Mutational analysis of a nanobody against an antibiotic biosynthesis monooxygenase

The target is an antibiotic biosynthesis monooxygenase from Azospirillaceae, or possibly one domain of it, and the binder is a nanobody (VHH).

Target sequence: MIAQLIRLEVAPELREQALALQQVNVEQTRLEPGCRRFDFAAAKDEPGVYYVWEVFDDQAALAAHYAGAYFQAWRTWMLAQPEGKVVRTRFPIDPLWL

Starting nanobody: QVQLVESGGGMVQPGGSLRLSCAASGFTFGDVLMSWVRRAPGKGPEWVSTIVGNGSKASYAESVEGRFTISRDNAKNTLYLQMNSLKPEDTALYYCAKFEDSKGGVGRVYWGQGTQVTVSS

Modelled complex:
Amino acid sequence: MIAQLIRLEVAPELREQALALQQVNVEQTRLEPGCRRFDFAAAKDEPGVYYVWEVFDDQAALAAHYAGAYFQAWRTWMLAQPEGKVVRTRFPIDPLWL
Amino acid sequence: QVQLVESGGGMVQPGGSLRLSCAASGFTFGDVLMSWVRRAPGKGPEWVSTIVGNGSKASYAESVEGRFTISRDNAKNTLYLQMNSLKPEDTALYYCAKFEDSKGGVGRVYWGQGTQVTVSS
């Protein structure tokens, strides 16, 4: 299994667009055959900070997710924003007990 | 209601070119990122390209980068895909796709009926 935690920090004026794109991404990613978990949550007491808990079958499943239309719509939108307005930090992790 | 109508497909020889169009209605086209997705016979959907609403940023699948160009004309509510140096593996039904970007919307993707591209050797 391949797992990662994602931290997103989104400027106030972009949060509605970010959440709309992420809602599509979450719902469609959960339908991917190789997706085990894809969970999106807002950080408590930190407006505009979000976490994504992601688990895939293997590296090929993660690569298929990154090649998917929903992730690429999100990534293309994020890359169009001014520097620092959307910050995505990826934390690869080993799932010990699933 | 959202409508997406693809056109411009056809049969071409390897190395040929086609330009696909997608006529959009039922939403504010210039506010919405748009994508091209293709489905080859017996295969699942494959992302091809995405362009943001104002056209300032586009991304491509590695398999088409350098050969395909996505563009949009927001005055005509039309999305385009210029496909050059076509290969047999580009044979597919090509769809334009709209992702939901409205406030509080359900996570949906809207598709057209598709336009067939056939590259035969």
């Amino acid at each position: 299994m391949i797992a990662q935690l994602i931290r997103l920090e989104v400027a106030p004026e972009l949060r509605e667009q970010a959440l709309a794109l992420q809602q599509v991404n979450v719902e469609q990613t959960r339908l991917e055959p190789g997706c085990r978990r894809f969970d999106f949550a807002a950080a408590k007491d930190e407006p505009g900070v979000y976490y994504v808990w992601e688990v895939f079958d293997d590296q090929a499943a993660l690569a298929a997710h990154y090649a998917g239309a929903y992730f690429q719509a999100w990534r293309t939108w994020m890359l169009a924003q001014p520097e620092g307005k959307v910050v995505r930090t990826r934390f690869p992790i080993d799932p010990l007990w699933l | 209601q959202v409508q997406l109508v693809e056109s411009g497909g056809g049969m071409v020889q390897p190395g040929g070119s086609l330009r696909l169009s997608c006529a959009a209605s039922g939403f504010t086209f210039g506010d919405v990122l748009m994508s091209w997705v293709r489905r080859a016979p017996g295969k699942g959907p494959e992302w091809v390209s995405t362009i943001v609403g104002n056209g300032s940023k586009a991304s491509y699948a590695e398999s088409v980068e350098g050969r395909f160009t996505i563009s949009r004309d927001n005055a005509k509510n039309t999305l385009y895909l210029q496909m050059n140096s076509l290969k047999p593996e580009d044979t597919a039904l090509y769809y334009c796709a709209k992702f939901e970007d409205s406030k509080g919307g359900v996570g949906r993707v809207y598709w057209g009926q598709g336009t067939q591209v056939t590259v035969s050797s």

The site is largely helical and lies within two stretches of the target, Glu16 to Val24 and Ala67 to Ala80. Residues are numbered sequentially along each chain, without an antibody numbering scheme. All structures and binding effects here come from computation and would have to be confirmed at the bench.

In the starting model, the nanobody's CDR2 lies against target Thr76, Leu79 and Ala80, and its framework residue Trp47 meets target Ala69 and Gln72. CDR1 and CDR3 each touch both stretches. Every variant is made from, and compared with, the best design so far, called the baseline.

(1) L33F is a far poorer predicted binder and is set aside. Leu33 in CDR1 rests against target Leu21 and Ala73, spanning the two stretches. The variant has no reliable modelled pose, so crowding by the larger ring is only an inference.

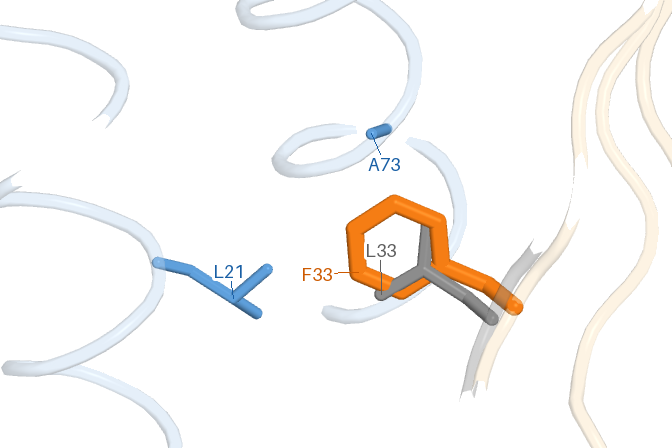
Binder mutation L33F with target Leu21 and Ala73, showing the old side chain in gray, the new one in orange and target residues in blue. Only one of the repeated predictions is pictured each time, with dashes for its possible hydrogen bonds; some don't hold up in repeat predictions, and the text doesn't count them.

(2) G107L brings a large predicted loss and is not kept. Gly107 in CDR3 hydrogen-bonds through its backbone to target Glu27, whereas the leucine variant cannot be placed with confidence. The loop may need glycine's small size or backbone freedom to approach so closely.

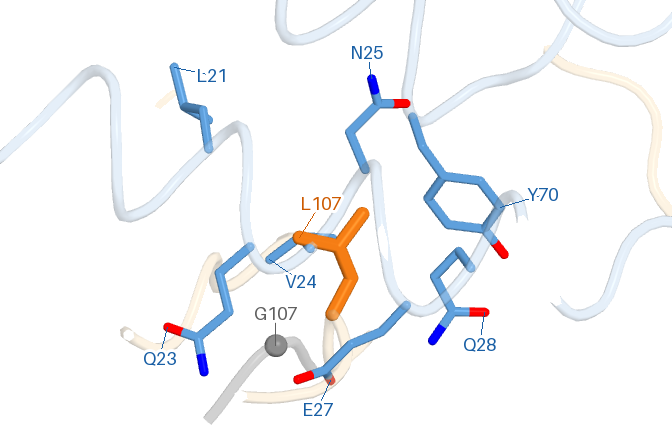
G107L laid onto the baseline pose, with target residues including Gln23, Val24, Glu27 and Tyr70.

(3) G53Q+V106R strengthens the modelled interaction and becomes the baseline. Gly53 in CDR2 has no consistent contact, while Gln53 just reaches target Gln17 and Trp77. In CDR3, Arg106 grazes target Gln23 and Glu27, as valine does. Elsewhere, binder Leu33 gains packing with target Trp77, and binder Thr50 with target Ala73. Closer seating may explain the gain, but neither mutation can be credited alone.

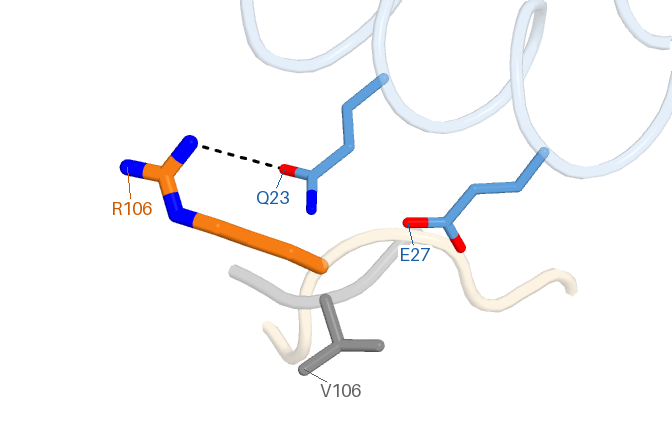
V106R with target Gln23 and Glu27.

(4) E100F is computed to be favorable and is carried forward. Glu100 in CDR3 only brushes target Ala20 and Leu21, whereas the phenyl ring settles against Ala20. Covering this small nonpolar residue may outweigh the accompanying loss of contact between binder Phe99 and target Val24.

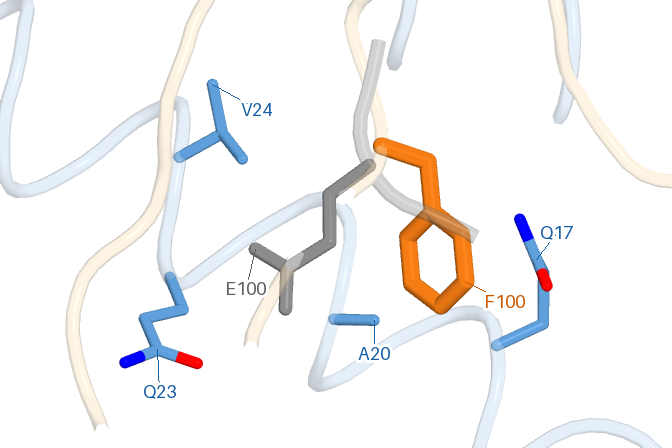
E100F with target Gln17, Ala20, Gln23 and Val24.

(5) With V52Y the modelled interaction gets much weaker, and the baseline stands. Val52 in CDR2 fits against target Thr76 and Ala80, one helical turn apart. No dependable pose emerges with tyrosine, which is plausibly too large for a position so near the helix.

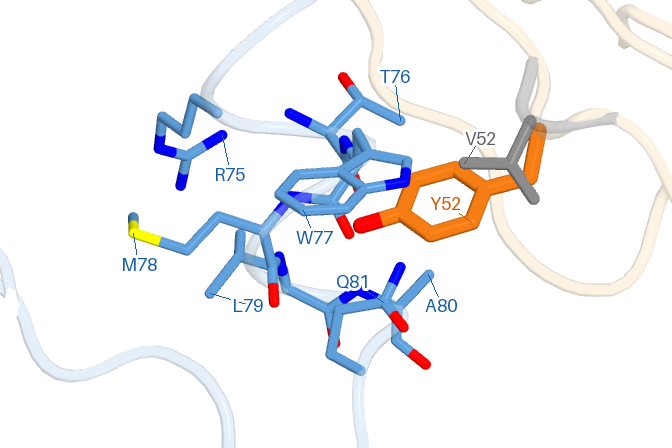
V52Y laid onto the baseline pose, with target residues Arg75 through Gln81.

(6) L33I+Q53N is predicted to be harmless but offers no advantage and is not adopted. Binder Ile33 keeps leucine's contacts with target Leu21 and Trp77 but loses Ala73, and the shorter Asn53 gives up glutamine's marginal contacts. Binder Phe100 gains target Leu21, which may compensate.

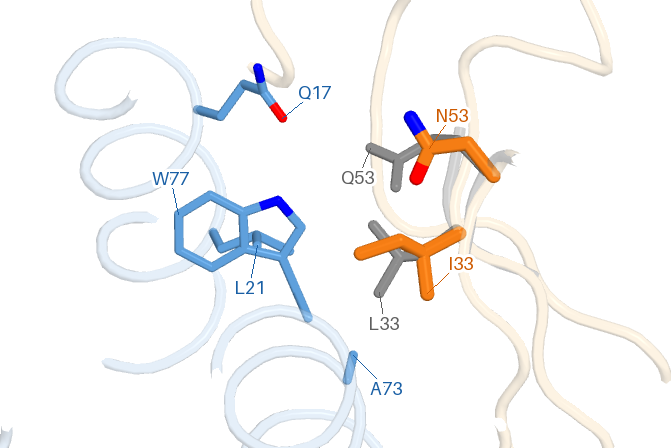
L33I+Q53N with target Gln17, Leu21, Ala73 and Trp77.

(7) F100D+R106A is computed to be highly unfavorable and is dropped. It removes the ring lying on target Ala20 and the arginine skimming target Gln23 and Glu27, and the resulting pose is uncertain. Aspartate may suit that nonpolar spot poorly, but earlier baselines accommodate glutamate there, so charge alone is an unlikely explanation. Either mutation could be responsible.

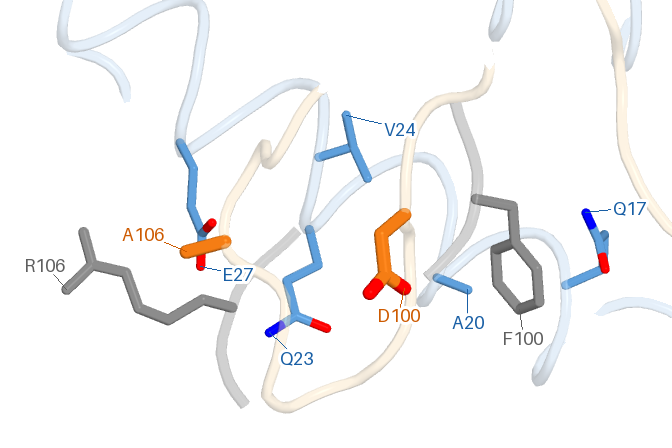
F100D+R106A laid onto the baseline pose, with target Gln17, Ala20, Gln23, Val24 and Glu27.

(8) F99S+F100Y gives a large predicted loss, leaving the baseline unchanged. Phe99 in CDR3 covers target Ala69, Tyr70 and Ala73, while the small, polar serine makes only glancing contact with target Val24 and Ala73. Binder Tyr100 lies against target Ala20 and Leu21, so the missing ring at position 99 is the likelier cause.

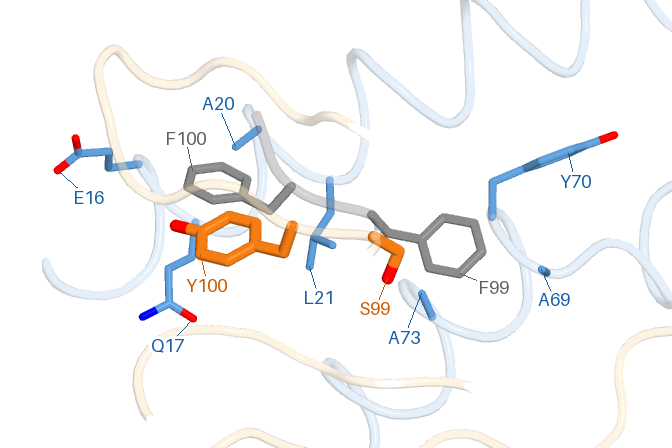
F99S+F100Y with target residues including Ala20, Leu21, Ala69, Tyr70 and Ala73.

(9) F100Y alone leaves predicted binding about the same and is not retained. The tyrosine touches target Ala20 more lightly than phenylalanine does, at no evident cost. This points to F99S as the source of the loss in variant 8.

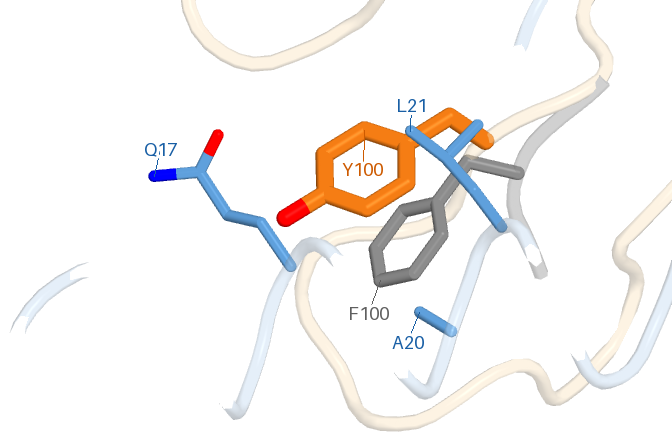
F100Y with target Gln17, Ala20 and Leu21.

(10) G105S is computed to be neutral, and glycine stays. The backbone hydrogen bond from Gly105 in CDR3 to target Gln23 gives way to a faint contact, while binder Phe100 gains packing with target Gln17 and Leu21. These changes may offset each other.

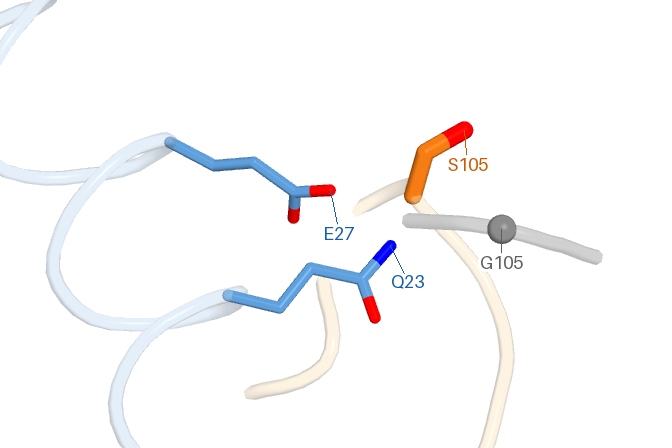
G105S with target Gln23 and Glu27, the baseline binder laid onto the variant's pose.

(11) D101L yields a better predicted binder and is adopted. Asp101 in CDR3 has no stable contact, but leucine lies against target Ala20 and Leu21, while binder Leu33 loses its own contact with Leu21. An aliphatic side chain probably suits this nonpolar helix face better than a carboxylate, which is costly to remove from water.

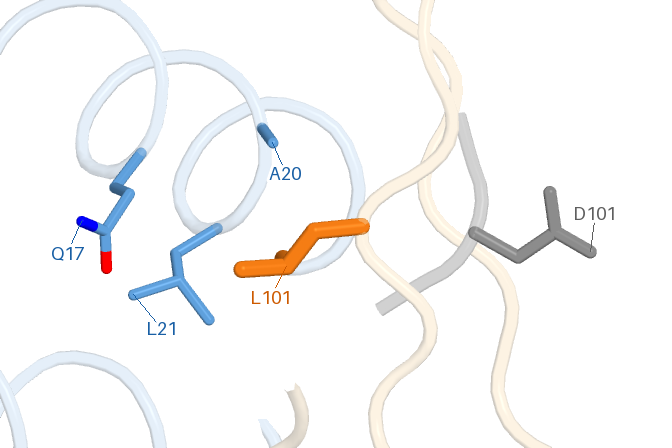
D101L with target Gln17, Ala20 and Leu21.

(12) K57I makes little difference to the modelled interaction and is not kept. Lys57 in CDR2 lies along target Leu79 and Ala80, and the shorter isoleucine retains only Ala80. Binder Trp47 and Phe99 pick up target Gly68 and Leu21, respectively, and the binder's Gly107 backbone hydrogen-bonds to target Gln23. The lysine's charge appears dispensable.

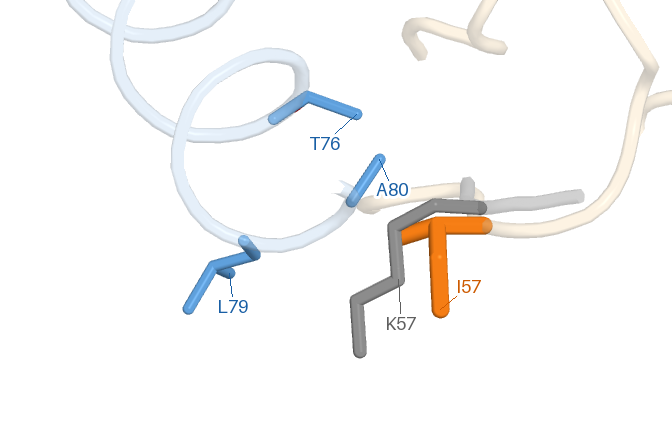
K57I with target Thr76, Leu79 and Ala80.

(13) F100E+R106L is a predicted gain and becomes the baseline. With Leu101 present, binder Phe100 no longer contacts the target consistently, so a return to glutamate, which skims target Ala20, probably sacrifices little. Binder Leu106 lightly touches target Ala20 and Gln23, where arginine touches Gln23 and Glu27. New packing joins binder Trp47 to target Gly68 and binder Leu101 to target Gln17. The share of each mutation is unresolved.

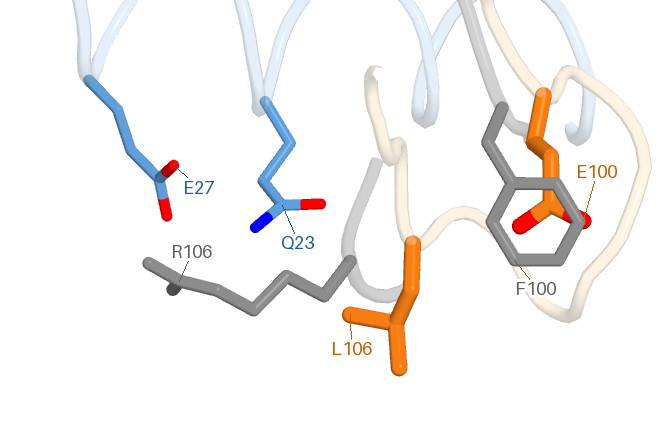
F100E+R106L with target Gln23 and Glu27.

(14) A58K+L101H is predicted to be very harmful and is discarded. Position 58 in CDR2 only grazes target Thr76 with either side chain. Binder His101 trades leucine's contacts with target Gln17 and Leu21 for Ala20. The hydrogen bond from binder Gln53 to target Gln17, present in this baseline, disappears, as does binder Trp47's contact with target Gly68. Binder Leu33 and Lys57 gain target Leu21 and Thr76, respectively. The contacts suggest that the more polar histidine replaces leucine poorly, although A58K may contribute.

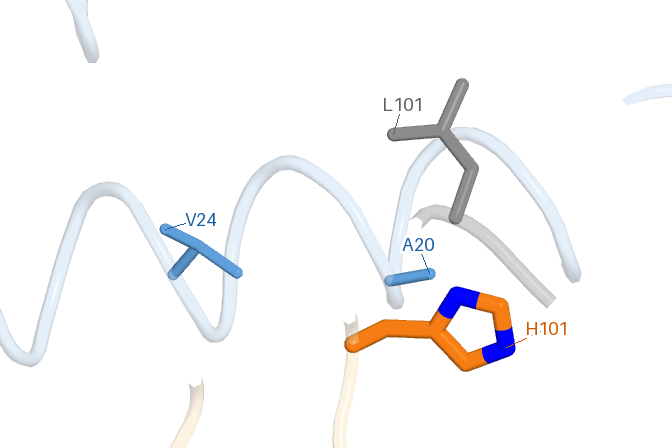
L101H with target Ala20 and Val24, the baseline binder laid onto the variant's pose.

(15) V32A+L106T is predicted to be helpful, and both mutations are carried forward. Position 32 in CDR1 has no lasting target contact before or after. Binder Thr106 keeps a marginal contact with target Gln23 and loses the one with Ala20. The contacts do not explain this gain.

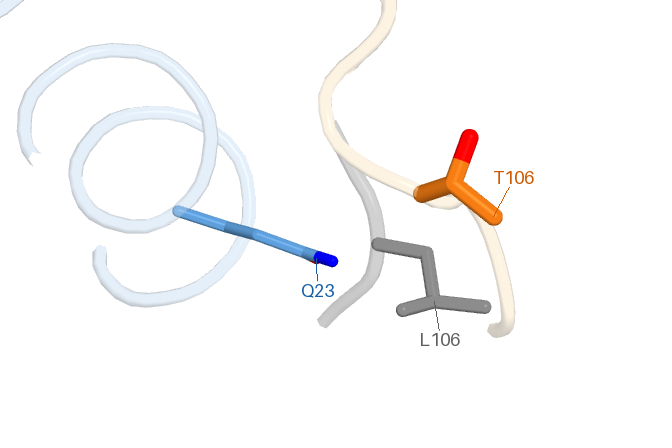
L106T with target Gln23.

(16) L33V produces no clear predicted change, so leucine remains. Binder Leu33 meets target Ala73 and Trp77, and the shorter valine keeps only Trp77. Binder Val52 now also reaches that tryptophan, perhaps making up the difference.

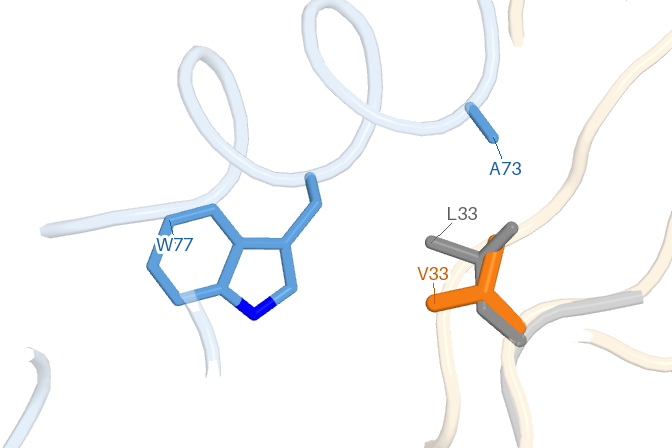
L33V with target Ala73 and Trp77.

(17) L33F, made on the current baseline, greatly weakens the modelled interaction and is rejected. The ring keeps target Trp77 but contacts Thr76 in place of Ala73. Binder Val52 loses target Thr76 and Ala80, and binder Gln53 loses its hydrogen bond to target Gln17. The added bulk seems to dislodge CDR2, which would also fit variant 1.

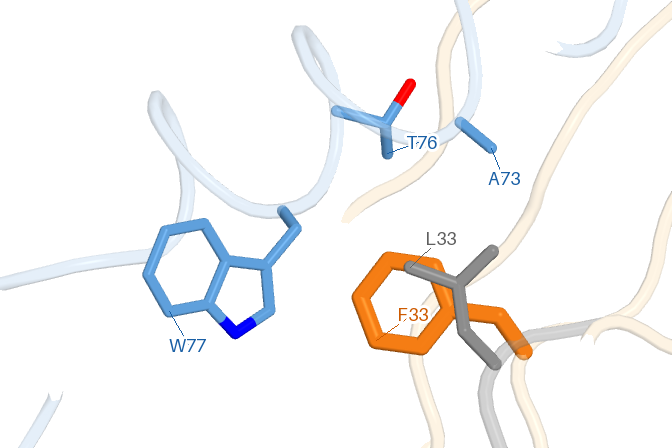
L33F with target Ala73, Thr76 and Trp77.

The best design overall is variant 15, a far better predicted binder than the start, with a confidently modelled interface. Its net mutations are V32A+G53Q+D101L+V106T, position 100 having returned to glutamate.

Final nanobody: QVQLVESGGGMVQPGGSLRLSCAASGFTFGDALMSWVRRAPGKGPEWVSTIVQNGSKASYAESVEGRFTISRDNAKNTLYLQMNSLKPEDTALYYCAKFELSKGGTGRVYWGQGTQVTVSS

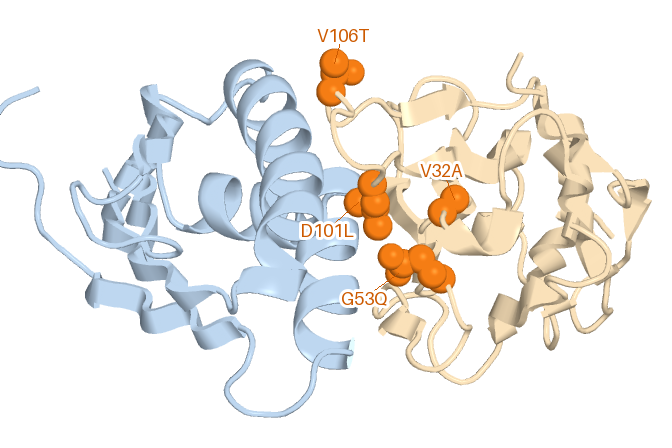
The whole final complex, with the target in pale blue, the binder in pale orange and side chains that differ from the start as orange spheres.

Against this target, the predictions favor nonpolar coverage of both helical stretches. In CDR3, this means an aromatic Phe99 on target Leu21, Tyr70 and Ala73, an aliphatic Leu101 on target Gln17 and Leu21, and Val109 on target Val24 and Tyr70. Modestly sized aliphatic side chains suit binder position 33, beside target Trp77, and position 52, on target Thr76 and Ala80. Binder Gln53 and Ser59 add hydrogen bonds to target Gln17 and Thr76, respectively, and binder Trp47, Thr50 and Lys57 complete the packing. The roles of binder positions 47, 50, 59 and 109 rest on modelled contacts alone, as none is varied.

The predictions disfavor aromatic bulk at binder positions 33 and 52, leucine in place of Gly107, serine at 99 and, less certainly, histidine at 101. Binder positions 100 and 106 lie at the margin of the final interface and accept several kinds of side chain, although aspartate at 100 together with alanine at 106 is computed to be strongly unfavorable.